Engineer: The target is a BTB domain-containing protein from Rhipicephalinae, possibly just one domain of it. The binder is a nanobody of 126 residues.
Target sequence: MVEISGAFNYALSHDRKFSVEAFLDSGEFTDFEFRVKPEDHPHIPERKFRVHKQFLAMRNEVFYAMFFGDLAEKSEVVITDLHPDGFELLLRYLYSGKPKMKSIDDALHARFAAKKYLVQGLVDACGTYIEKNLKPDRLCSFIDYYMQSREPEMDAIAETILTSSKAPEILSSKEFNDALEETGSIHR
Starting nanobody: EVQLLESGGGLVQAGDSLRLSCAASGRTLSNYLVGWFRQAPGKEREFVAAIVWSSGTTYYADSVKGRFTISRDNAKNTVYLQMNSLKPEDTAIYYCAAGYGLNGAPNALRLIADYWGQGTQVTVSS

Folding the sequences together gives this model.
């Protein structure tokens, strides 16, 4: 009799829709590793995520291409353009079907990861979360992070701000205008 | 922001050679997977070749193996595609693409590349 893992028992014992997130936590049956180390932010430590290739491929066309295309090789991929929290939230969404962000920073990181990996459901969920919870004091550190790393990420943040029902409050805030002065003073 | 500018396309005869260049401006490509795609009229864009900038590891579509060679020049921030023994079937618009943080994942480049060039036409007459 094969011992059934705690992750498998959890999945079977819950009246849940098709969710196998416990196997992401336990690492059982994993066959691939992502190493996430943002190059532009060396102070953020590398995080490793062991995953299930077939499961991700069945849920997402980018992972399908990555794992089972003509040129699929290696048991690992290094990701250097995402925050590890964003990638984790992306994975947990794909495994559970539920968005798991607990802060604006989470939502911004997850939104960027979701846009890159073509996961529109998470993009939308993050946008809704940001709109409901947006405050000027939470964006300054996030803007600093993304201004140092990439312009496309800054464009995504600006789009979120400009489409928010709270845009007038944020665009007039001291925190936002102080951040904008540091990054775009030549335009002003 | 990175801008990719392809050059070197043109009209050639079957059997000829051509070298395409993809010059990147804005930032270095040191952590990018950089590749070439092509699109013939009425067809979908298809992978041709890619290079992992840091390691120099290369990937090729089966249809071009042995005829095409991808390389890069760190000093010029440029990727090259040397195309030998050209065939009429190689006629297409050739696009350069760059995807950040995709080491070992050339198949994903078409779907999630961060930057694309505007393309350069290659026409191979029979």
């Amino acid at each position: 009799m094969v011992e059934i893992s705690g992750a498998f028992n959890y999945a079977l014992s819950h009246d849940r829709k098709f969710s196998v997130e416990a196997f992401l936590d336990s690492g059982e049956f994993t066959d691939f590793e992502f190493r996430v180390k943002p190059e532009d932010h060396p102070h953020i430590p590398e995080r490793k995520f062991r995953v299930h290739k077939q499961f991700l491929a069945m849920r997402n066309e980018v992972f399908y291409a990555m794992f089972f295309g003509d040129l699929a090789e290696k048991s690992e991929v290094v990701i250097t353009d995402l925050h590890p929290d964003g990638f984790e939230l992306l994975l947990r969404y794909l495994y559970s079907g539920k968005p798991k962000m607990k802060s604006i920073d989470d939502a911004l990181h997850a939104r960027f990861a979701a846009k890159k990996y073509l996961v529109q459901g998470l993009v939308d969920a993050c946008g809704t979360y940001i709109e409901k919870n947006l405050k000027p004091d939470r964006l300054c550190s996030f803007i600093d992070y993304y201004m140092q790393s990439r312009e496309p990420e800054m464009d995504a943040i600006a789009e979120t701000i400009l489409t928010s029902s709270k845009a007038p409050e944020i665009l007039s805030s001291k925190e936002f205008n102080d951040a904008l002065e540091e990054t775009g003073s030549i335009h002003r | 922001e990175v801008q990719l500018l392809e050059s070197g396309g043109g009209l050639v005869q079957a059997g000829d050679s051509l070298r395409l260049s993809c010059a990147a401006s804005g930032r270095t490509l040191s952590n990018y997977l950089v590749g070439w795609f092509r699109q013939a009229p009425g067809k979908e864009r298809e992978f041709v070749a890619a290079i992992v900038w840091s390691s120099g590891t290369t990937y090729y579509a089966d249809s071009v193996k042995g005829r095409f060679t991808i390389s890069r020049d760190n000093a010029k921030n440029t990727v090259y595609l040397q195309m030998n023994s050209l065939k009429p079937e190689d006629t297409a618009i050739y696009y350069c693409a760059a995807g950040y943080g995709l080491n070992g994942a050339p198949n994903a480049l078409r779907l999630i590349a961060d930057y694309w060039g505007q393309g350069t036409q290659v026409t191979v007459s029979s």
How does the starting design sit?

Analyst: Mostly on its CDR3 loop. Binder Y100 hydrogen-bonds to target E39 and to the backbone of T80, while its own backbone bonds to K116. N107's side chain hydrogen-bonds to the backbone of A65, G69 and L71. L111 and I112 lie against a greasy patch around V62 and L118, A105 meets M66, and P106 meets L71, as do F47 and Y59 from outside CDR3. D114 pairs with R150 but sits near D81, which is also negative. Every structure here, and every verdict on binding, is computed; nothing has been measured.

Engineer: Take A108F, in CDR3. A108 makes only slight contact with target V62, A65 and M66. Would the A108F mutant hurt the binder's grip on the target?

Analyst: Yes, the prediction is weaker binding, so the starting design remains the working design. The model doesn't place F108 reliably, so there are no new contacts to read. The large ring may simply be too big for a spot where alanine sits lightly.

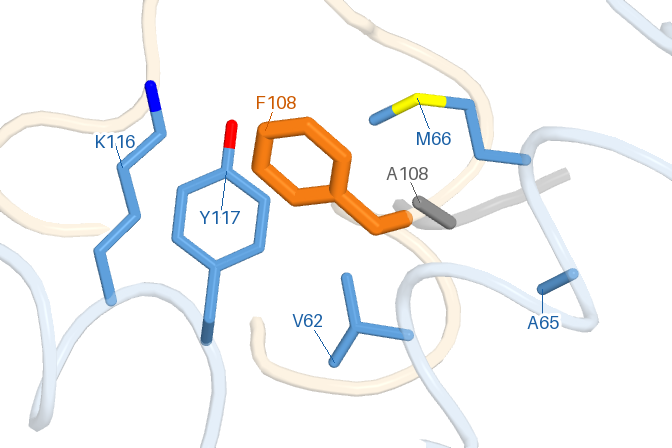
A108F in close-up, with the old side chain in gray, the new one in orange, and target residues V62, A65, M66, K116 and Y117 in blue. The close-ups each come from a single predicted structure, whose polar contacts are dashed; only those that persist from model to model count as bonds in the text.

Engineer: True or false: N107Y strengthens binding to the target? N107 is the CDR3 residue bonded to the backbone of A65, G69 and L71.

Analyst: False; binding is predicted to get weaker, and the mutation is dropped. Y107 has no dependable placement. Tyrosine lacks asparagine's compact amide, so it probably can't replace that set of hydrogen bonds.

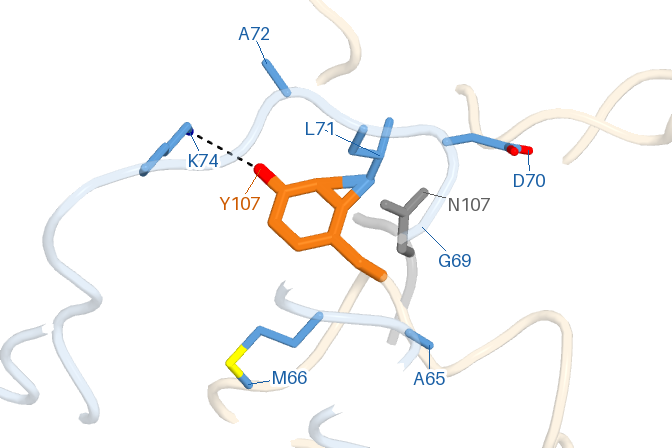
N107Y in close-up, with target residues A65, M66, G69, D70, L71, A72 and K74.

Engineer: Now a double mutant, S30R + P106S. S30, in CDR1, just grazes target E39, and P106, in CDR3, rests against L71. Tell me if the pair compromises binding.

Analyst: Yes, binding is predicted to be compromised, and the working design stays as it is. Neither new side chain is placed with confidence. Serine offers L71 less greasy surface than proline, which may contribute, but the two mutations can't be separated here.

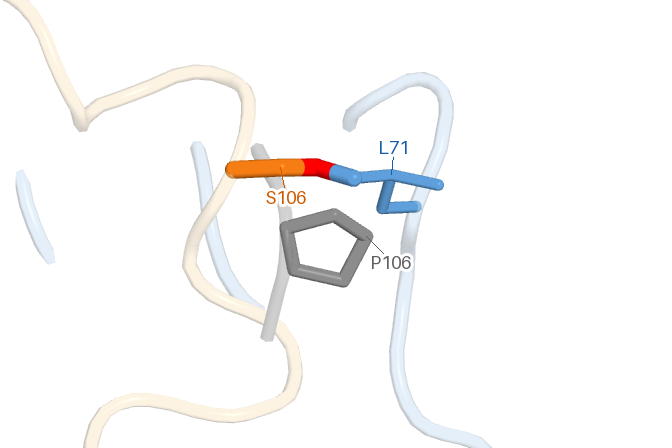
The P106S change in close-up, with target residue L71.

Engineer: S55D is in CDR2, where S55 has no lasting contact with the target. Is S55D expected to increase the affinity of the binder for the target?

Analyst: Yes, an increase is predicted, and S55D is carried forward into the working design. Yet D55 has no lasting contact with the target either, so the contacts don't explain the gain.

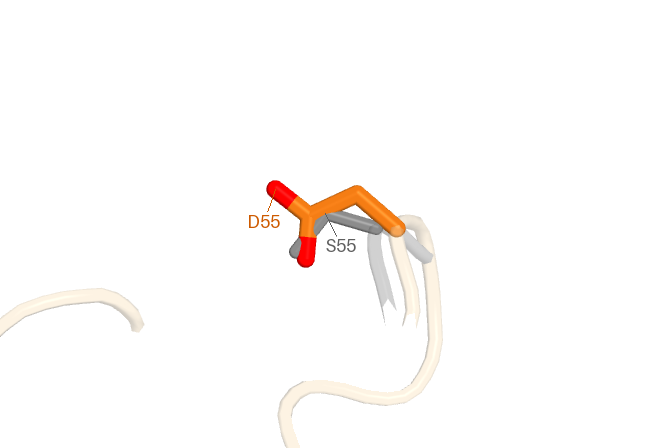
S55D in close-up, with the old binder laid onto the new pose and no target residue near enough to be drawn.

Engineer: G101Q is in CDR3, beside Y100. G101 lightly touches target T80, D81 and K116. Is it true that G101Q would leave binding unaffected?

Analyst: No, binding is predicted to drop sharply, so the glycine stays. Q101 can't be placed with confidence. Glycine has no side chain, and a long polar one probably crowds this close contact.

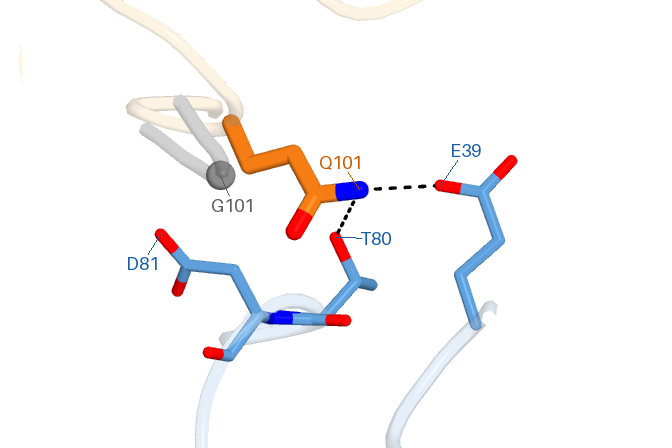
G101Q in close-up, with target residues E39, T80 and D81.

Engineer: Next, Y100R + A105L, both in CDR3. In the working design, Y100 hydrogen-bonds to target D40, touches D81 and P152, and bonds to K116 through its backbone. A105 rests on M66. Would this mutant hurt the binder's grip?

Analyst: No, it is predicted to improve it, and both mutations join the working design. R100 forms salt bridges with D40 and E153, stays against D81 and keeps the backbone bond to K116. L105 reaches V77 as well as M66. Positive charge facing acidic residues and a larger greasy side chain both look favorable, but this mutant can't say how much each contributes.

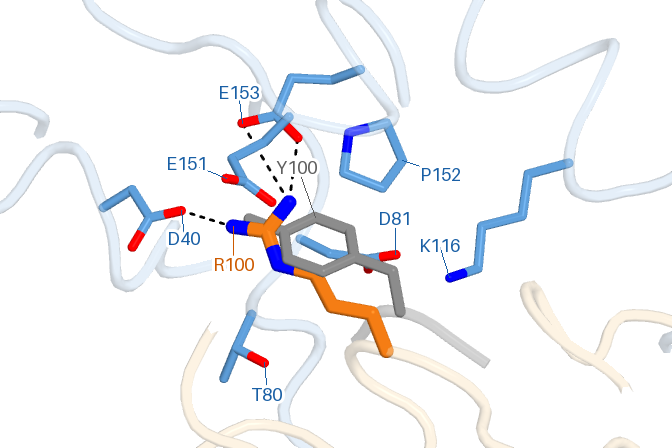
Y100R in close-up, with target residues D40, T80, D81, K116, E151, P152 and E153.

Engineer: True or false: A108V strengthens binding to the target? A108 now has only a light touch on V62.

Analyst: True, binding is predicted to improve, and A108V is carried forward. V108 sits firmly against V62, A65 and M66. Valine probably adds enough greasy surface to fill the spot without the bulk of the phenylalanine tried earlier, though that one was tested in the starting design.

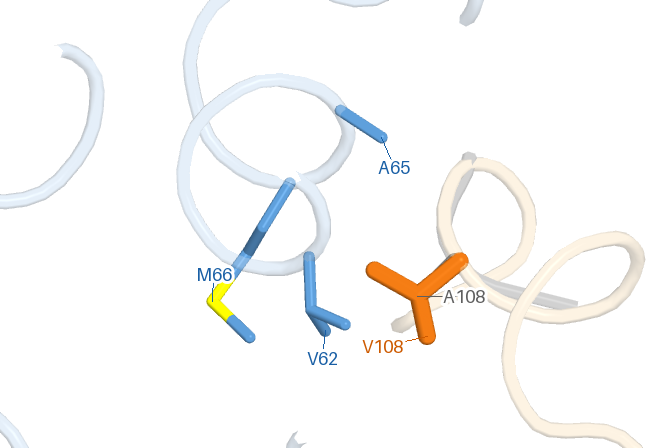
A108V in close-up, with target residues V62, A65 and M66.

Engineer: L111F, also in CDR3. L111 lies against target E61 and V62. Tell me if L111F compromises binding.

Analyst: Yes, binding is predicted to be compromised, so leucine stays. F111 touches E61 and A65 but loses V62, while N31 in CDR1 gains contact with E39. The bulkier ring probably fits this surface less well than leucine.

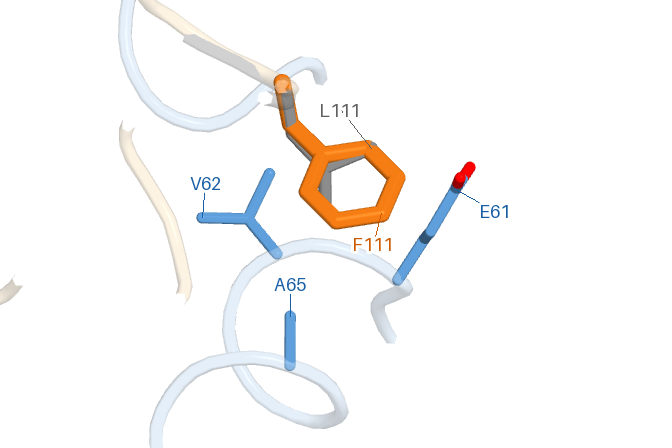
L111F in close-up, with target residues E61, V62 and A65.

Engineer: R100P replaces the CDR3 arginine. In the working design, R100 has a salt bridge with D40, contact with D81 and a backbone hydrogen bond to K116. Is R100P expected to increase affinity?

Analyst: No; a large decrease is predicted, and R100 stays. P100 isn't placed reliably. Proline has no charge to offer D40 and no backbone N–H, so it probably costs the salt bridge and may disturb the loop.

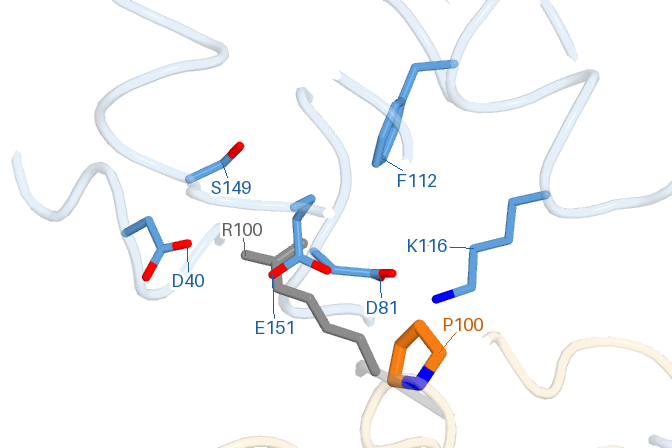
R100P in close-up, with the mutant laid onto the earlier design's pose and target residues D40, D81, F112, K116, S149 and E151.

Engineer: Y32R is in CDR1, where Y32 brushes target P152. Is it true that Y32R would leave binding unaffected?

Analyst: No, binding is predicted to drop sharply, and the mutation is rejected. That is surprising, because R32 forms a salt bridge with E151 and N107 gains a hydrogen bond to the backbone of A65. The contacts don't explain the loss.

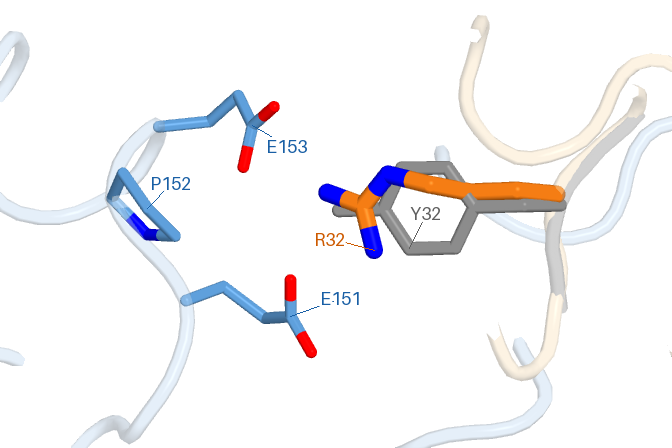
Y32R in close-up, with target residues E151, P152 and E153.

Engineer: Same position, Y32T, starting again from the tyrosine that brushes P152. Would this one hurt the binder's grip?

Analyst: No, binding is predicted to hold about steady. With no gain, the working design keeps Y32. T32 has no lasting contact with the target, while N31 picks up E39. The tyrosine's light touch on P152 probably contributes little.

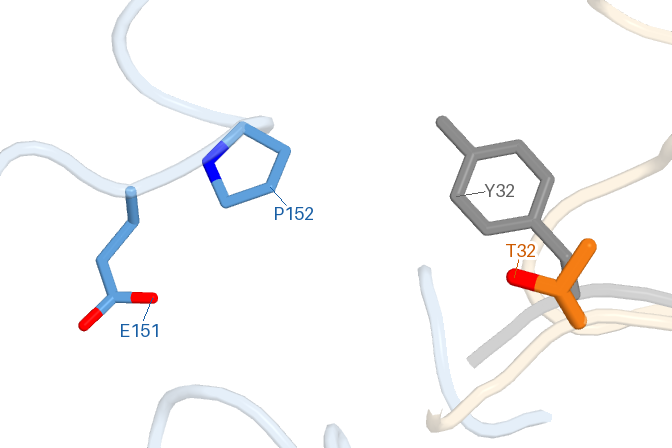
Y32T in close-up, with target residues E151 and P152.

Engineer: L111G + I112P changes two CDR3 neighbors. L111 covers E61 and V62; I112 covers V62, K116 and L118. True or false: the pair strengthens binding?

Analyst: False; binding is predicted to get much weaker, and both residues are kept. Neither replacement is placed with confidence. Glycine and proline offer less greasy surface than leucine and isoleucine, so the patch around V62 is probably left poorly covered. The mutant doesn't show which change costs more.

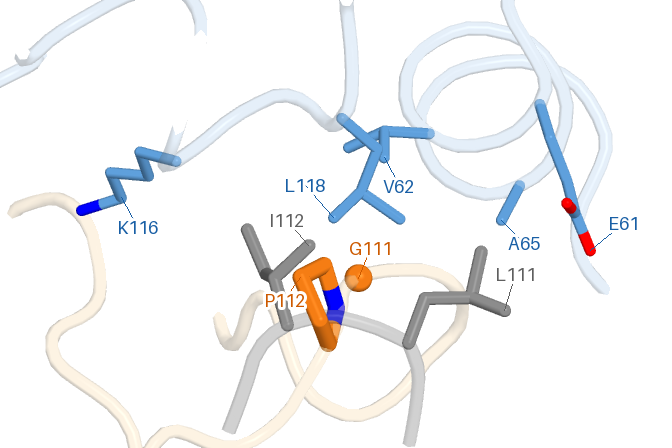
L111G and I112P in close-up, with the mutant laid onto the earlier design's pose and target residues E61, V62, A65, K116 and L118.

Engineer: W53S + R100P. W53, in CDR2, has no lasting target contact; R100 has its salt bridge with D40, its contact with D81 and its backbone bond to K116. Tell me if this mutant compromises binding.

Analyst: Yes, severely, by prediction, and the working design is unchanged. Neither new residue is placed reliably. R100P alone already carries a large predicted loss, probably through the missing charge, so this pair says little about W53S.

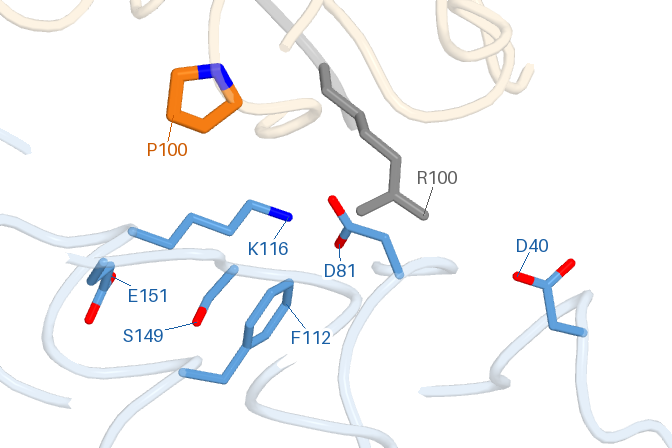
The R100P change in close-up, with target residues D40, D81, F112, K116, S149 and E151.

Engineer: L102G, in CDR3. L102 only grazes target K116. Is L102G expected to increase affinity?

Analyst: No; a large decrease is predicted, and leucine stays. G102 lightly touches M66, V77, V78 and I79. N31 gains contact with E39, N103 a hydrogen bond to D81, and N107 one to the backbone of A65, but R100 loses its backbone bond to K116. Glycine is more flexible than leucine, so the loop may hold its shape less well.

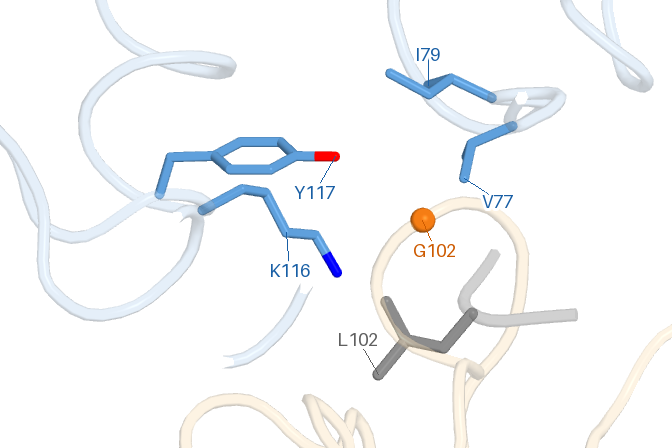
L102G in close-up, with target residues V77, I79, K116 and Y117.

Engineer: R100Y + N107M, both in CDR3. R100 has the same three contacts as before; N107 touches G69 and L71 and hydrogen-bonds to the backbone of L71. Is it true that this mutant would leave binding unaffected?

Analyst: No, binding is predicted to drop sharply, so both residues stay. Y100 hydrogen-bonds to D40, touches D81 and P152, and keeps the backbone bond to K116. M107 touches G69, D70 and L71, and V108 loses A65. The likely costs are arginine's charge and asparagine's hydrogen bond, in unknown shares.

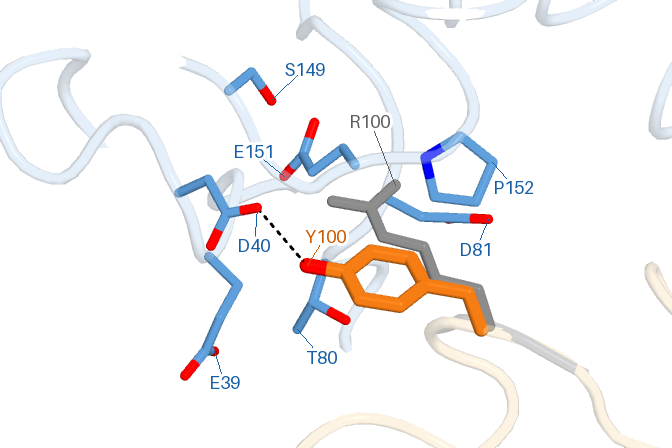
The R100Y change in close-up, with target residues E39, D40, T80, D81, S149, E151 and P152.

Engineer: Y32H, back in CDR1, where Y32 brushes P152. Would it hurt the binder's grip?

Analyst: No, binding is predicted to stay about the same, and the working design keeps tyrosine. H32 has no lasting contact with the target, which again suggests that the touch on P152 matters little.

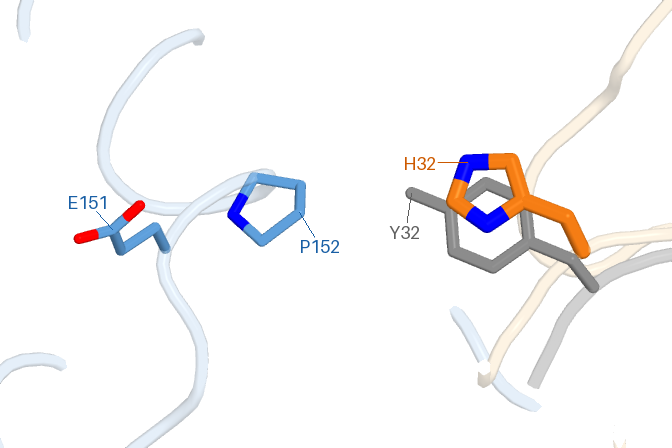
Y32H in close-up, with target residues E151 and P152.

Engineer: G104Y + L111H, both in CDR3. G104 grazes target K74, and L111 covers E61 and V62. True or false: this mutant strengthens binding?

Analyst: False; binding is predicted to get much weaker, and neither mutation is kept. Y104 finds no lasting contact, and H111 only lightly touches E61, V62, A65 and L118, although Y59 gains L71. Histidine is more polar than leucine and probably suits the greasy patch less, but G104Y may share the blame.

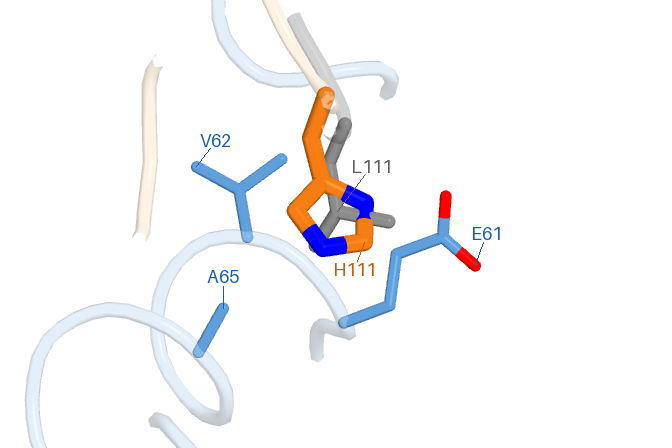
The L111H change in close-up, with target residues E61, V62 and A65.

Engineer: So which design comes out best overall?

Analyst: The working design carrying S55D, Y100R, A105L and A108V. Its binding is predicted to be far stronger than the starting design's, with a confidently modelled interface.
Final nanobody: EVQLLESGGGLVQAGDSLRLSCAASGRTLSNYLVGWFRQAPGKEREFVAAIVWSDGTTYYADSVKGRFTISRDNAKNTVYLQMNSLKPEDTAIYYCAAGRGLNGLPNVLRLIADYWGQGTQVTVSS

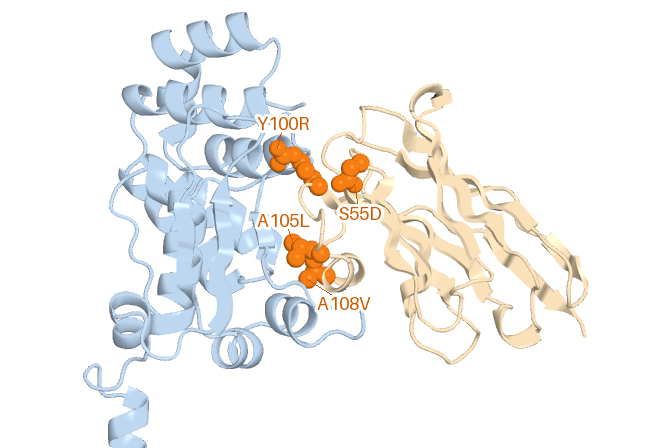
The whole final complex, with the target in pale blue, the binder in pale orange, and side chains that differ from the start as orange spheres.

Engineer: What does this target want from a binder?

Analyst: The predictions favor a CDR3 that combines one well-placed positive charge with a snug greasy surface. At position 100, arginine suits acidic D40 and D81; proline is strongly disfavored, and the return to tyrosine did badly alongside N107M. Charge isn't welcome everywhere: arginine at 32 is strongly disfavored despite its salt bridge, while threonine and histidine there change little.

For the patch around V62, A65 and M66, the predictions favor valine at 108, leucine at 111 and isoleucine at 112. Phenylalanine does worse at 108 and 111, and glycine or histidine at 111 appears only in pairs that fail, as does proline at 112. Leucine at 105 adds contact with V77, though its benefit was never separated from that of R100.

Asparagine at 107 is worth keeping for its hydrogen bonding to the target's backbone near L71; tyrosine does worse, and methionine was tried only alongside R100Y. Keeping proline at 106 against L71 is reasonable, but rests on one double mutant. Avoid glutamine at 101 and glycine at 102, where both predicted losses are large. Aspartate at 55 is favored too, for reasons the contacts don't reveal.